The binder covered a patch of target where a helical face runs alongside the exposed edge of a beta sheet. The target was a nuclear transport factor 2 family protein from Noviherbaspirillum sp., and the binder was a 64-residue miniprotein. All structures and outcomes here came from a structure prediction model rather than experiment, and real binding may differ.

Target sequence: MRPLDLCKRYLALLGQSDLDRVLQLFEPDATVVSPHYGTLGARTYHERFFADTDMSRAIGRIVNTYQAMKDTQHIALHFHYTWVRNDGKTIEFDCMNLYDLNADLTKFTKITRIYDTAPLQGKLRSVV

Starting binder sequence: DYAFLADEEGGRVVINRWDLDTGEVETMTLEEFRRRAERDPEARRFAKLVLRQVARWEERRRAS

Backbone model:
């Protein structure tokens, strides 16, 4: 599977709440960095994400892809994300995933998620 | 087991169906996806979210 296909497969799997298939994409000691959950090991991150997600109700729409010109271990995906939470909220935001791959390009060592947390926290919509 | 992901080809939204066991990907137009959702429970589960995202995207394209 090509490295970009791994990155897209990750997004597709998030919509299935399939922890085992998701974790097959990660090295055992891999991490996920996100604004909402902080830095966690890959298993713990996805356990929390799926616990907060209405099953099969998270979906991404890819906007663009980026890869370093001379470095195949680092890929970025820009996508629009719809996240339906178990608490009844639906949150929509643009997200960038930065993927770090292992040397043989078969598994993730780290994913860094970058997105605006204001919709999750309501801070930008406060009225004085 | 299948999963769905929205993507874009030639300025149009496409829907990719991923076979999670084989890694094979089927790409379909939005209209094909709507028809698939009538007979495929997995496609149906994603259809509300996908179609809402697509409607907003099409509105922005008409405005441009």
């Amino acid at each position: 599977m090509r490295p970009l296909d791994l990155c897209k497969r990750y997004l597709a799997l998030l919509g299935q709440s399939d922890l085992d298939r998701v974790l097959q994409l990660f090295e055992p000691d891999a991490t996920v960095v996100s604004p909402h959950y902080g830095t966690l090991g890959a298993r713990t991150y996805h356990e929390r994400f799926f616990a907060d997600t209405d099953m099969s109700r998270a979906i991404g729409r890819i906007v663009n892809t980026y890869q370093a010109m001379k470095d195949t271990q680092h890929i970025a995906l820009h996508f629009h994300y719809t996240w339906v939470r178990n608490d009844g909220k639906t949150i929509e935001f643009d997200c960038m995933n930065l993927y770090d791959l292992n040397a043989d390009l078969t598994k993730f060592t780290k994913i860094t998620r970058i997105y605006d947390t204001a919709p999750l926290q309501g801070k930008l919509r406060s009225v004085v | 087991d299948y999963a769905f992901l929205a993507d874009e080809e030639g300025g149009r939204v496409v829907i990719n169906r991923w076979d999670l066991d084989t890694g094979e990907v089927e790409t379909m137009t939005l209209e094909e996806f709507r028809r698939r959702a009538e007979r495929d429970p997995e496609a149906r589960r994603f259809a509300k979210l996908v179609l809402r995202q697509v409607a907003r995207w099409e509105e922005r394209r008409r405005a441009s």

Each round mutated the binder and compared the result with the working design, the best one so far.

The first round changed Gln53 to Asn in the binder's second helix, where the glutamine lay against target His80 and hydrogen-bonded to Thr82. The variant was predicted to bind worse. It had no reliable pose, so the shorter amide's contacts were unknown.

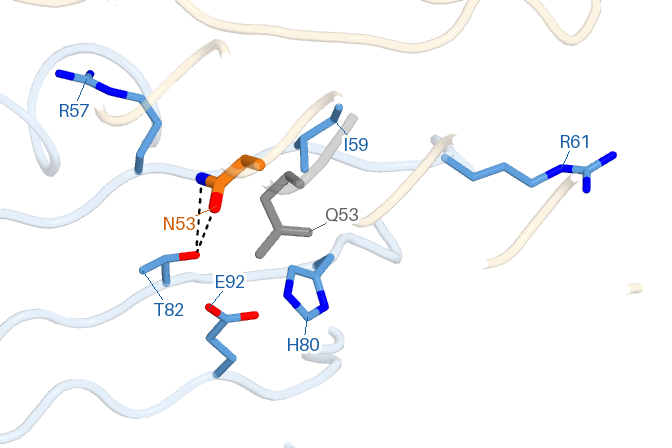
Gln53 to Asn near target His80 and Thr82, with the old side chain gray, the new one orange and target residues blue. The close-ups each come from a single predicted structure, whose polar contacts are dashed; the description keeps to bonds found in a majority of the models.

Next came Trp18 to Tyr in the second strand. The tryptophan covered target Asp5, Lys8, Arg9 and Ala12. The calculation disfavored the change and could not place the binder with confidence, leaving the cause open.

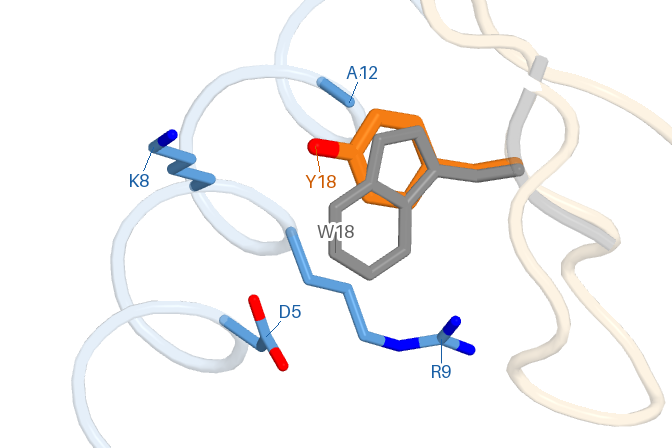
Trp18 to Tyr beside target Asp5, Lys8, Arg9 and Ala12.

Round three paired Asp1 to Asn with Leu20 to Met, both in loops. Asp1 formed a salt bridge with target Arg21, while Leu20 touched target Leu13 and Arg21 and made a backbone hydrogen bond to Arg9. The pair ranked worse, with an uncertain pose. Removing the charge may have contributed, but neither mutation was tested alone.

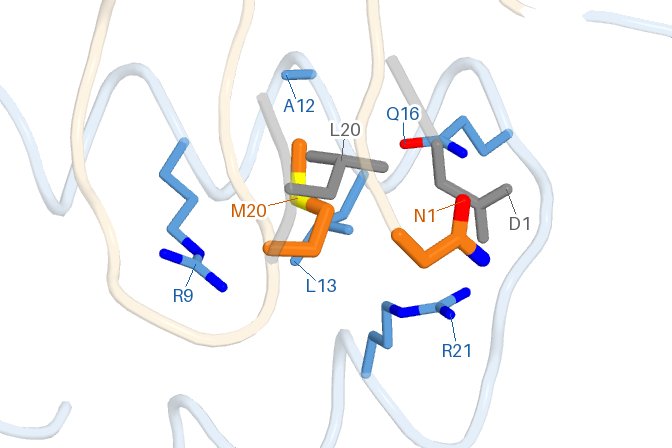
Leu20 to Met and Asp1 to Asn near target Arg9, Leu13 and Arg21.

Phe46 to Trp enlarged a second-helix ring resting on target Gly15, Gln16 and Ile59. This was a far poorer predicted binder. No dependable pose emerged, though the indole may have been too bulky for the space between the target's helix and strand.

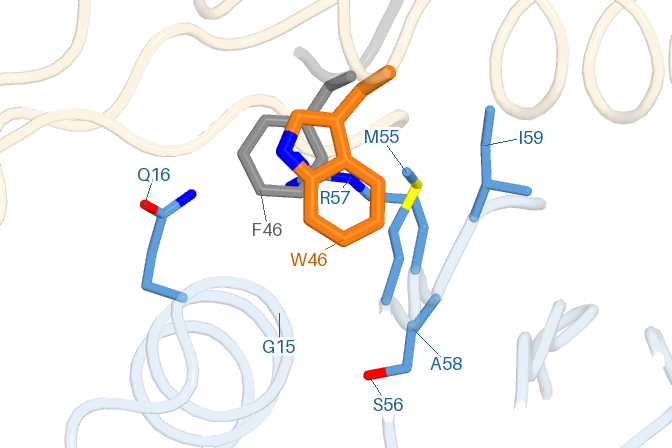
Phe46 to Trp among target Gly15, Gln16 and Ile59.

Round five combined Leu20 to Asp, at the contact with target Leu13 and Arg21, with Arg45 to Asn, where the helical arginine only grazed target Ser56. Together they were predicted to diminish binding greatly. The pose was unresolved, but a carboxylate would plausibly be a poor neighbor for the target's leucine.

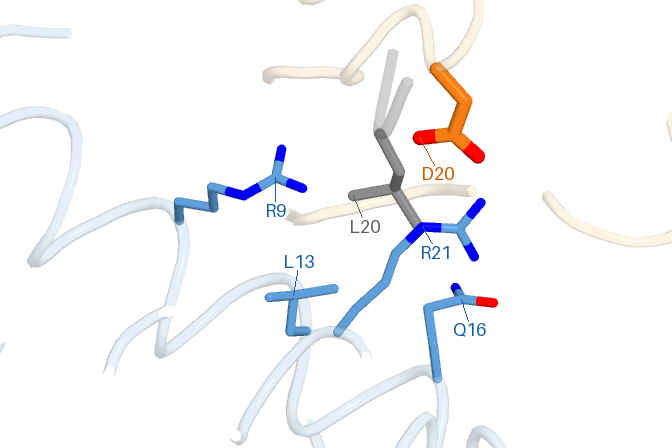
Leu20 to Asp, laid onto the earlier design's pose, near target Arg9, Leu13 and Arg21.

Asp7 to Trp and Asp19 to Trp followed, one in each of the first two strands. Asp7 made a salt bridge with target Lys8 and touched Ile62, whereas Asp19 hardly reached target Arg9. The variant ranked far worse and lacked a credible pose. Losing the salt bridge and adding bulk were both possible causes.

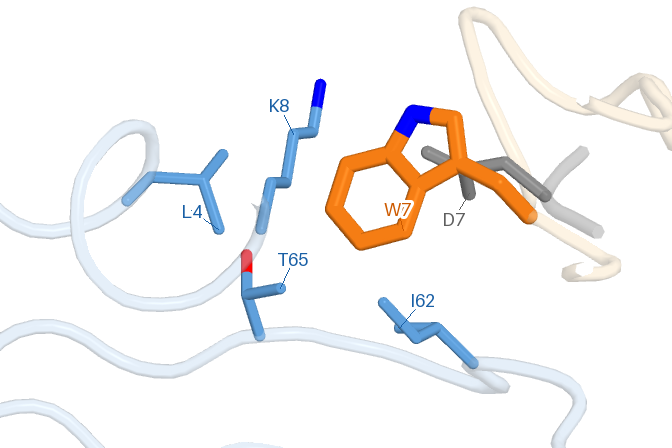
Asp7 to Trp beside target Lys8 and Ile62.

Leu5 to Ile altered a first-strand residue nestled among target Lys8, Leu11, Gly60 and Ile62. The calculation strongly disfavored it and settled on no clear pose. Isoleucine branches closer to the backbone, which suggested that shape mattered here as well as hydrophobicity.

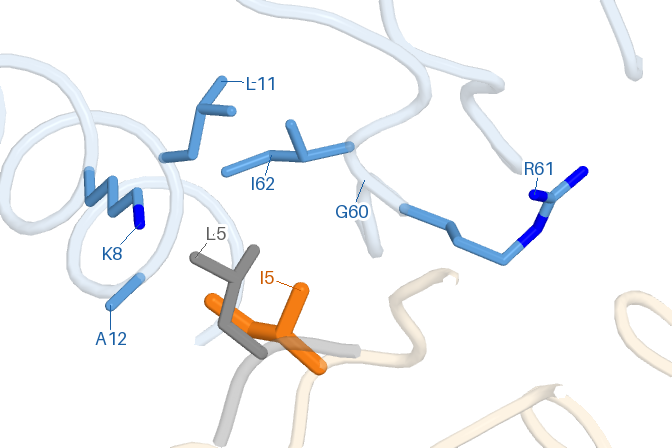
Leu5 to Ile among target Lys8, Leu11, Gly60 and Ile62.

Round eight changed the neighboring Ala6 to Leu. The alanine touched target Arg61, and its backbone hydrogen-bonded to those of target Gly60 and Ile62, pairing the two proteins' strands. The mutation was predicted to boost binding greatly and entered the working design. Leucine kept the pairing and also reached target Ile59, probably covering nonpolar surface that a methyl group could not. Binder Gln53 gained hydrogen bonds to target Arg61 and the His80 backbone, and binder Arg60 gained one to His80, although binder Phe46 lost contact with target Ile59.

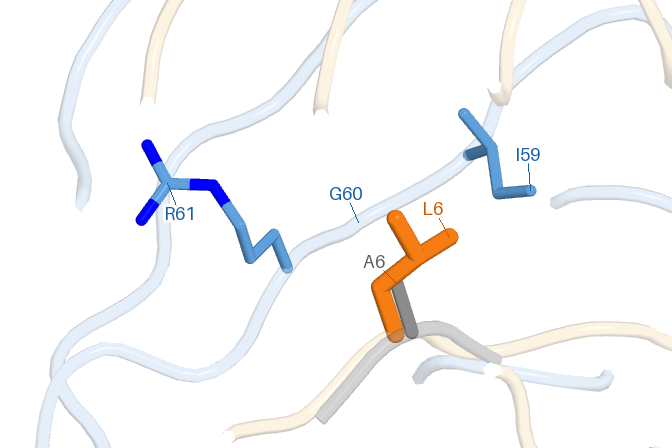
Ala6 to Leu beside target Ile59, Gly60 and Arg61.

Round nine joined Trp18 to Tyr, on the target's helix, with Trp57 to Phe, where the second-helix tryptophan leaned on target Arg61. The variant ranked about the same and was not kept. Tyr18 retained only target Ala12, while Phe57 still met Arg61. New contacts, including a salt bridge from binder Glu8 to target Arg61, may have compensated. Unlike in round two, tyrosine was tolerated in this setting.

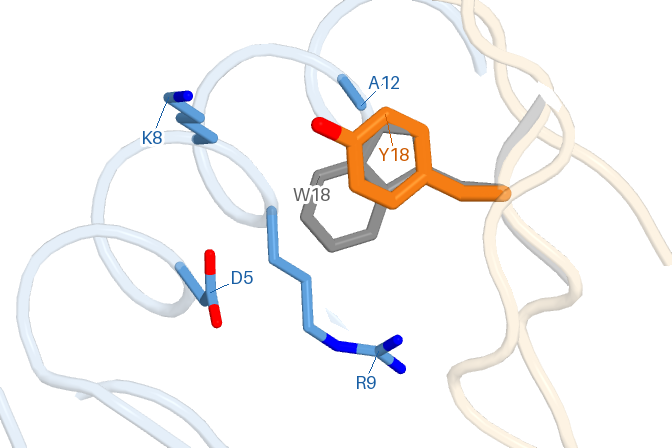
Trp18 to Tyr near target Asp5, Lys8, Arg9 and Ala12.

Leu20 to Trp was then tried with Arg52 to Asn. The leucine sat against target Leu13 and Arg21, and the helical arginine formed a salt bridge with target Glu92. This variant was predicted to bind far worse. Trp20 touched target Arg9, Leu13 and Arg21 but lost the backbone hydrogen bond, and Asn52 made no lasting contact. Either loss could have been responsible.

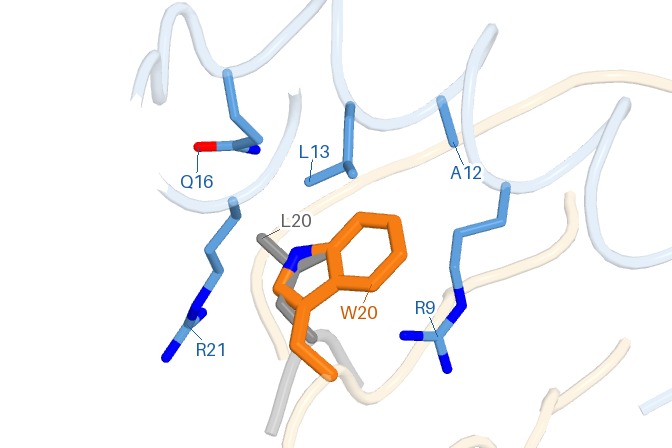
Leu20 to Trp near target Arg9, Leu13 and Arg21.

Round eleven combined Asp7 to Glu with Gln53 to Asn. Asp7 met target Lys8 and Ile62. Gln53 now lay against target Arg61 and His80, hydrogen-bonding to Arg61, Thr82 and the backbones of Ile59 and His80. The result was a better predicted binder, and both mutations were carried forward. Glu7 preserved the aspartate's contacts, and Asn53 kept the hydrogen bonds with less packing. Binder Glu8 gained a salt bridge to target Arg61 and a backbone bond to Ile62, perhaps extending the strand pairing. Since Asn53 alone had fared worse in round one, its value here could have depended on Leu6 or Glu7, or it may simply have been tolerated.

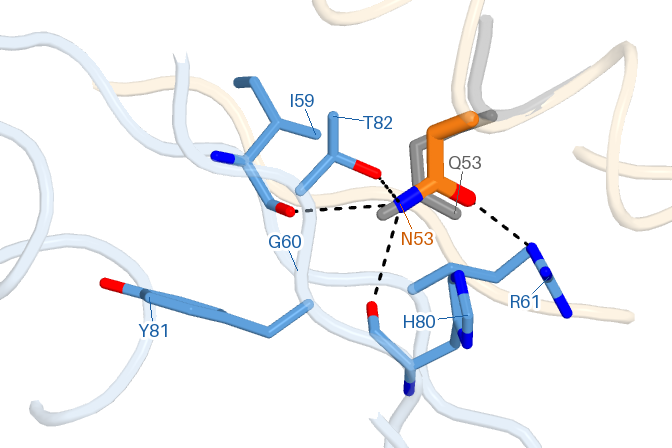
Gln53 to Asn among target Ile59, Arg61, His80 and Thr82.

Leu6 to Gln put an amide where leucine covered target Ile59 and Arg61. It ranked far worse. Glutamine kept the same neighbors and backbone bonds, so the contacts alone did not explain this; partly burying a polar group was the likely cost.

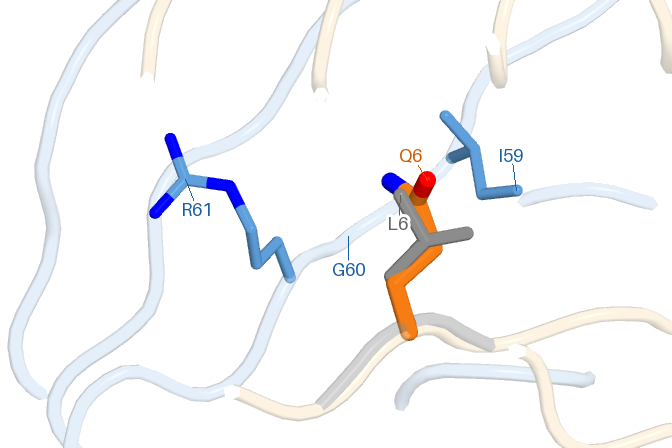
Leu6 to Gln beside target Ile59, Gly60 and Arg61.

Round thirteen made Leu20 to Arg and Arg45 to Met. Leu20 still touched target Leu13 and Arg21, while Arg45 now made a backbone hydrogen bond to target Arg57, close to its like charge. The pair was heavily disfavored by the calculation. Arg20 found a salt bridge with target Asp18 but left Leu13 and sat near the positive Arg21, and Met45 had no stable contact. The salt bridges of binder Asp1 and Glu8 also disappeared, suggesting a wider disturbance.

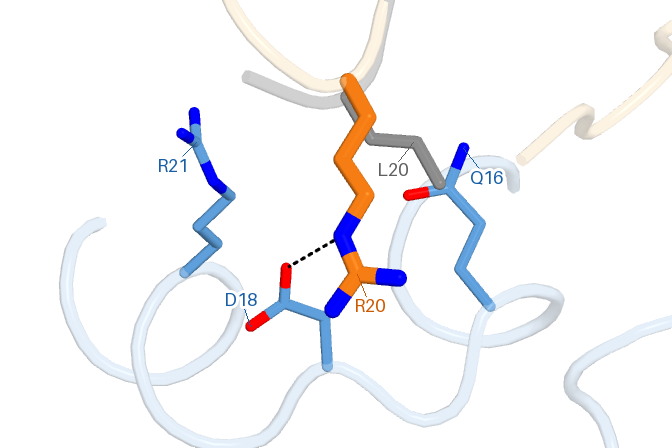
Leu20 to Arg near target Gln16, Asp18 and Arg21, with the old binder laid onto the new pose.

Leu6 to Met came with Glu8 to Asp. Leu6 covered target Ile59 and Arg61, and Glu8, on the same strand, touched target Val63 and formed the Arg61 salt bridge. The changes were predicted to diminish binding. Met6 held leucine's contacts, but Asp8 kept only the backbone bond to target Ile62, apparently too short to reach Arg61. Binder Phe46 and Val50 also lost some packing.

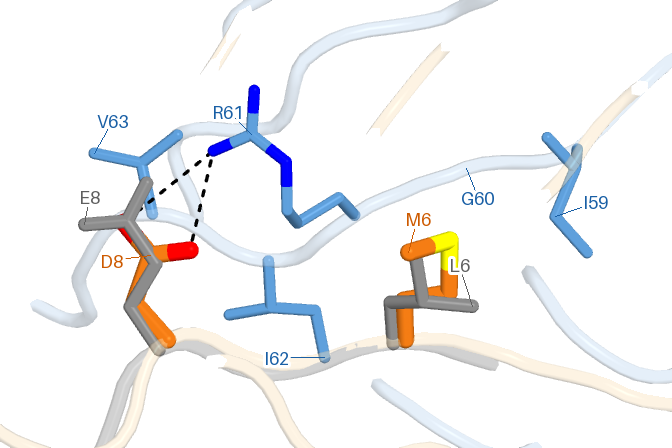
Leu6 to Met and Glu8 to Asp along target Ile59, Arg61, Ile62 and Val63.

Round fifteen changed Glu8 to Met and Arg56 to Lys, whose original side chains formed salt bridges with target Arg61 and Glu92, respectively. The variant was a much poorer predicted binder. Met8 lost steady contact altogether, while Lys56 kept its salt bridge but no longer packed against Glu92. The missing acid seemed the likelier cause, though it was not isolated.

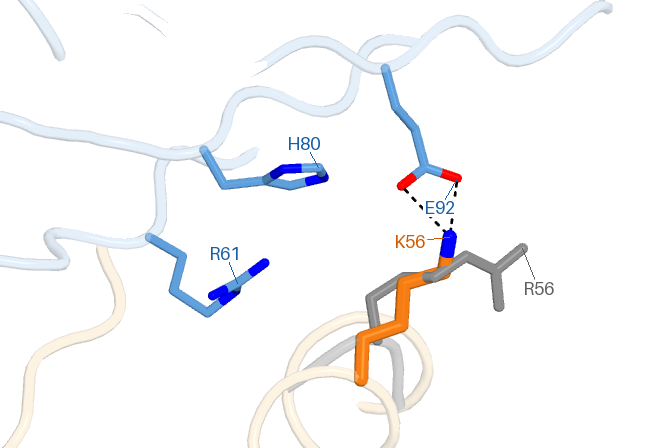
Arg56 to Lys near target Arg61, His80 and Glu92.

Leu20 to Gln altered only the loop residue lying on target Leu13 and Arg21. It was predicted to bind worse. Glutamine retained the contacts and added a hydrogen bond to target Arg9, which perhaps did not repay the loss of a nonpolar partner for Leu13.

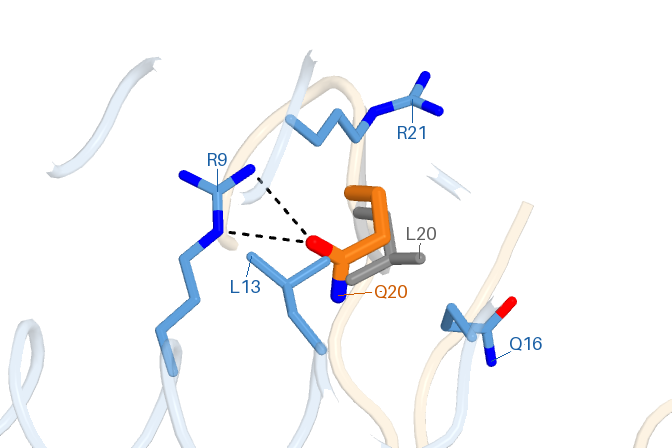
Leu20 to Gln near target Arg9, Leu13 and Arg21.

Leu6 to Phe placed a ring at the contact with target Ile59 and Arg61. The calculation disfavored it strongly. Phe6 kept the strand pairing and also touched target Gly60, but binder Val13, Phe46 and Leu49 each lost packing, as though the rigid ring had displaced its surroundings.

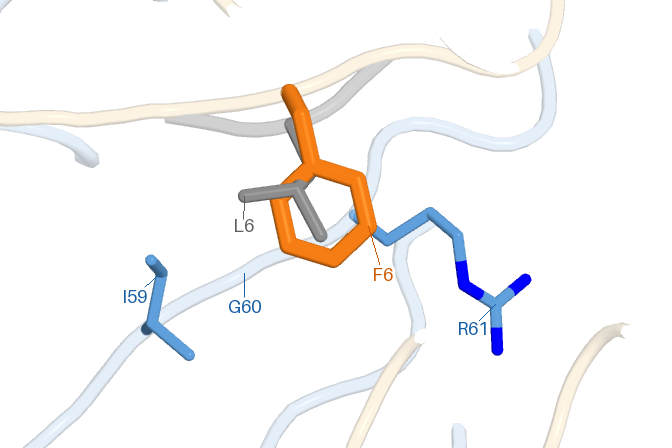
Leu6 to Phe beside target Ile59, Gly60 and Arg61.

Round eighteen combined Leu5 to Ser with Glu8 to Phe. Leu5 sat among target Lys8, Gly60 and Ile62, and Glu8 engaged target Arg61, Ile62 and Val63. This ranked far worse. Ser5 only brushed target Ile59 and Gly60, and Phe8 lay on Arg61 without the salt bridge or backbone bond. Both ends of the paired strand had probably loosened.

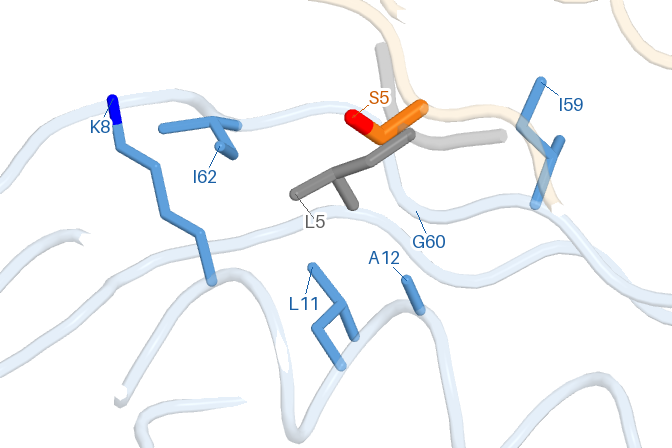
Leu5 to Ser near target Lys8, Ile59, Gly60 and Ile62.

The best design was the one from round eleven, carrying Ala6 to Leu, Asp7 to Glu and Gln53 to Asn. It was predicted to bind far better than the start, with a confidently modelled interface.

Final binder sequence: DYAFLLEEEGGRVVINRWDLDTGEVETMTLEEFRRRAERDPEARRFAKLVLRNVARWEERRRAS

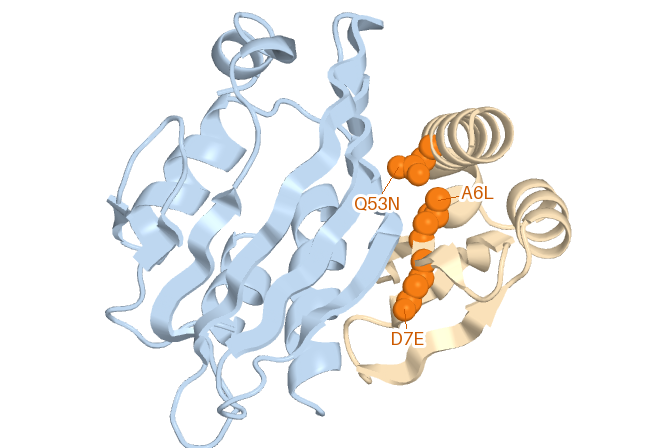
The final complex, with the target pale blue, the binder pale orange and side chains that differ from the start as orange spheres.

The predictions favored a binder strand paired with target Gly60 and Ile62. The clearest preferences, each seen in single mutations, were for leucine at binder positions 5 and 6, leucine at 20 against target Leu13, and phenylalanine at 46 near target Gln16 and Ile59. Position 6 called for a medium-sized nonpolar side chain, as alanine, glutamine and phenylalanine all ranked far below leucine.

Evidence for the polar positions came mostly from paired mutations and was less certain. The favored design had glutamates at 7 and 8 facing target Lys8 and Arg61, arginines at 52 and 56 facing target Glu92, and an amide at 53 bonding to the target's sheet. Aromatics at 18 and 57 completed the surface, with smaller rings tolerated once Leu6 was present. The calculations argued against extra bulk at 6 or 46, isoleucine at 5, polar replacements for the interface leucines, and shortening or removing the acid at 8.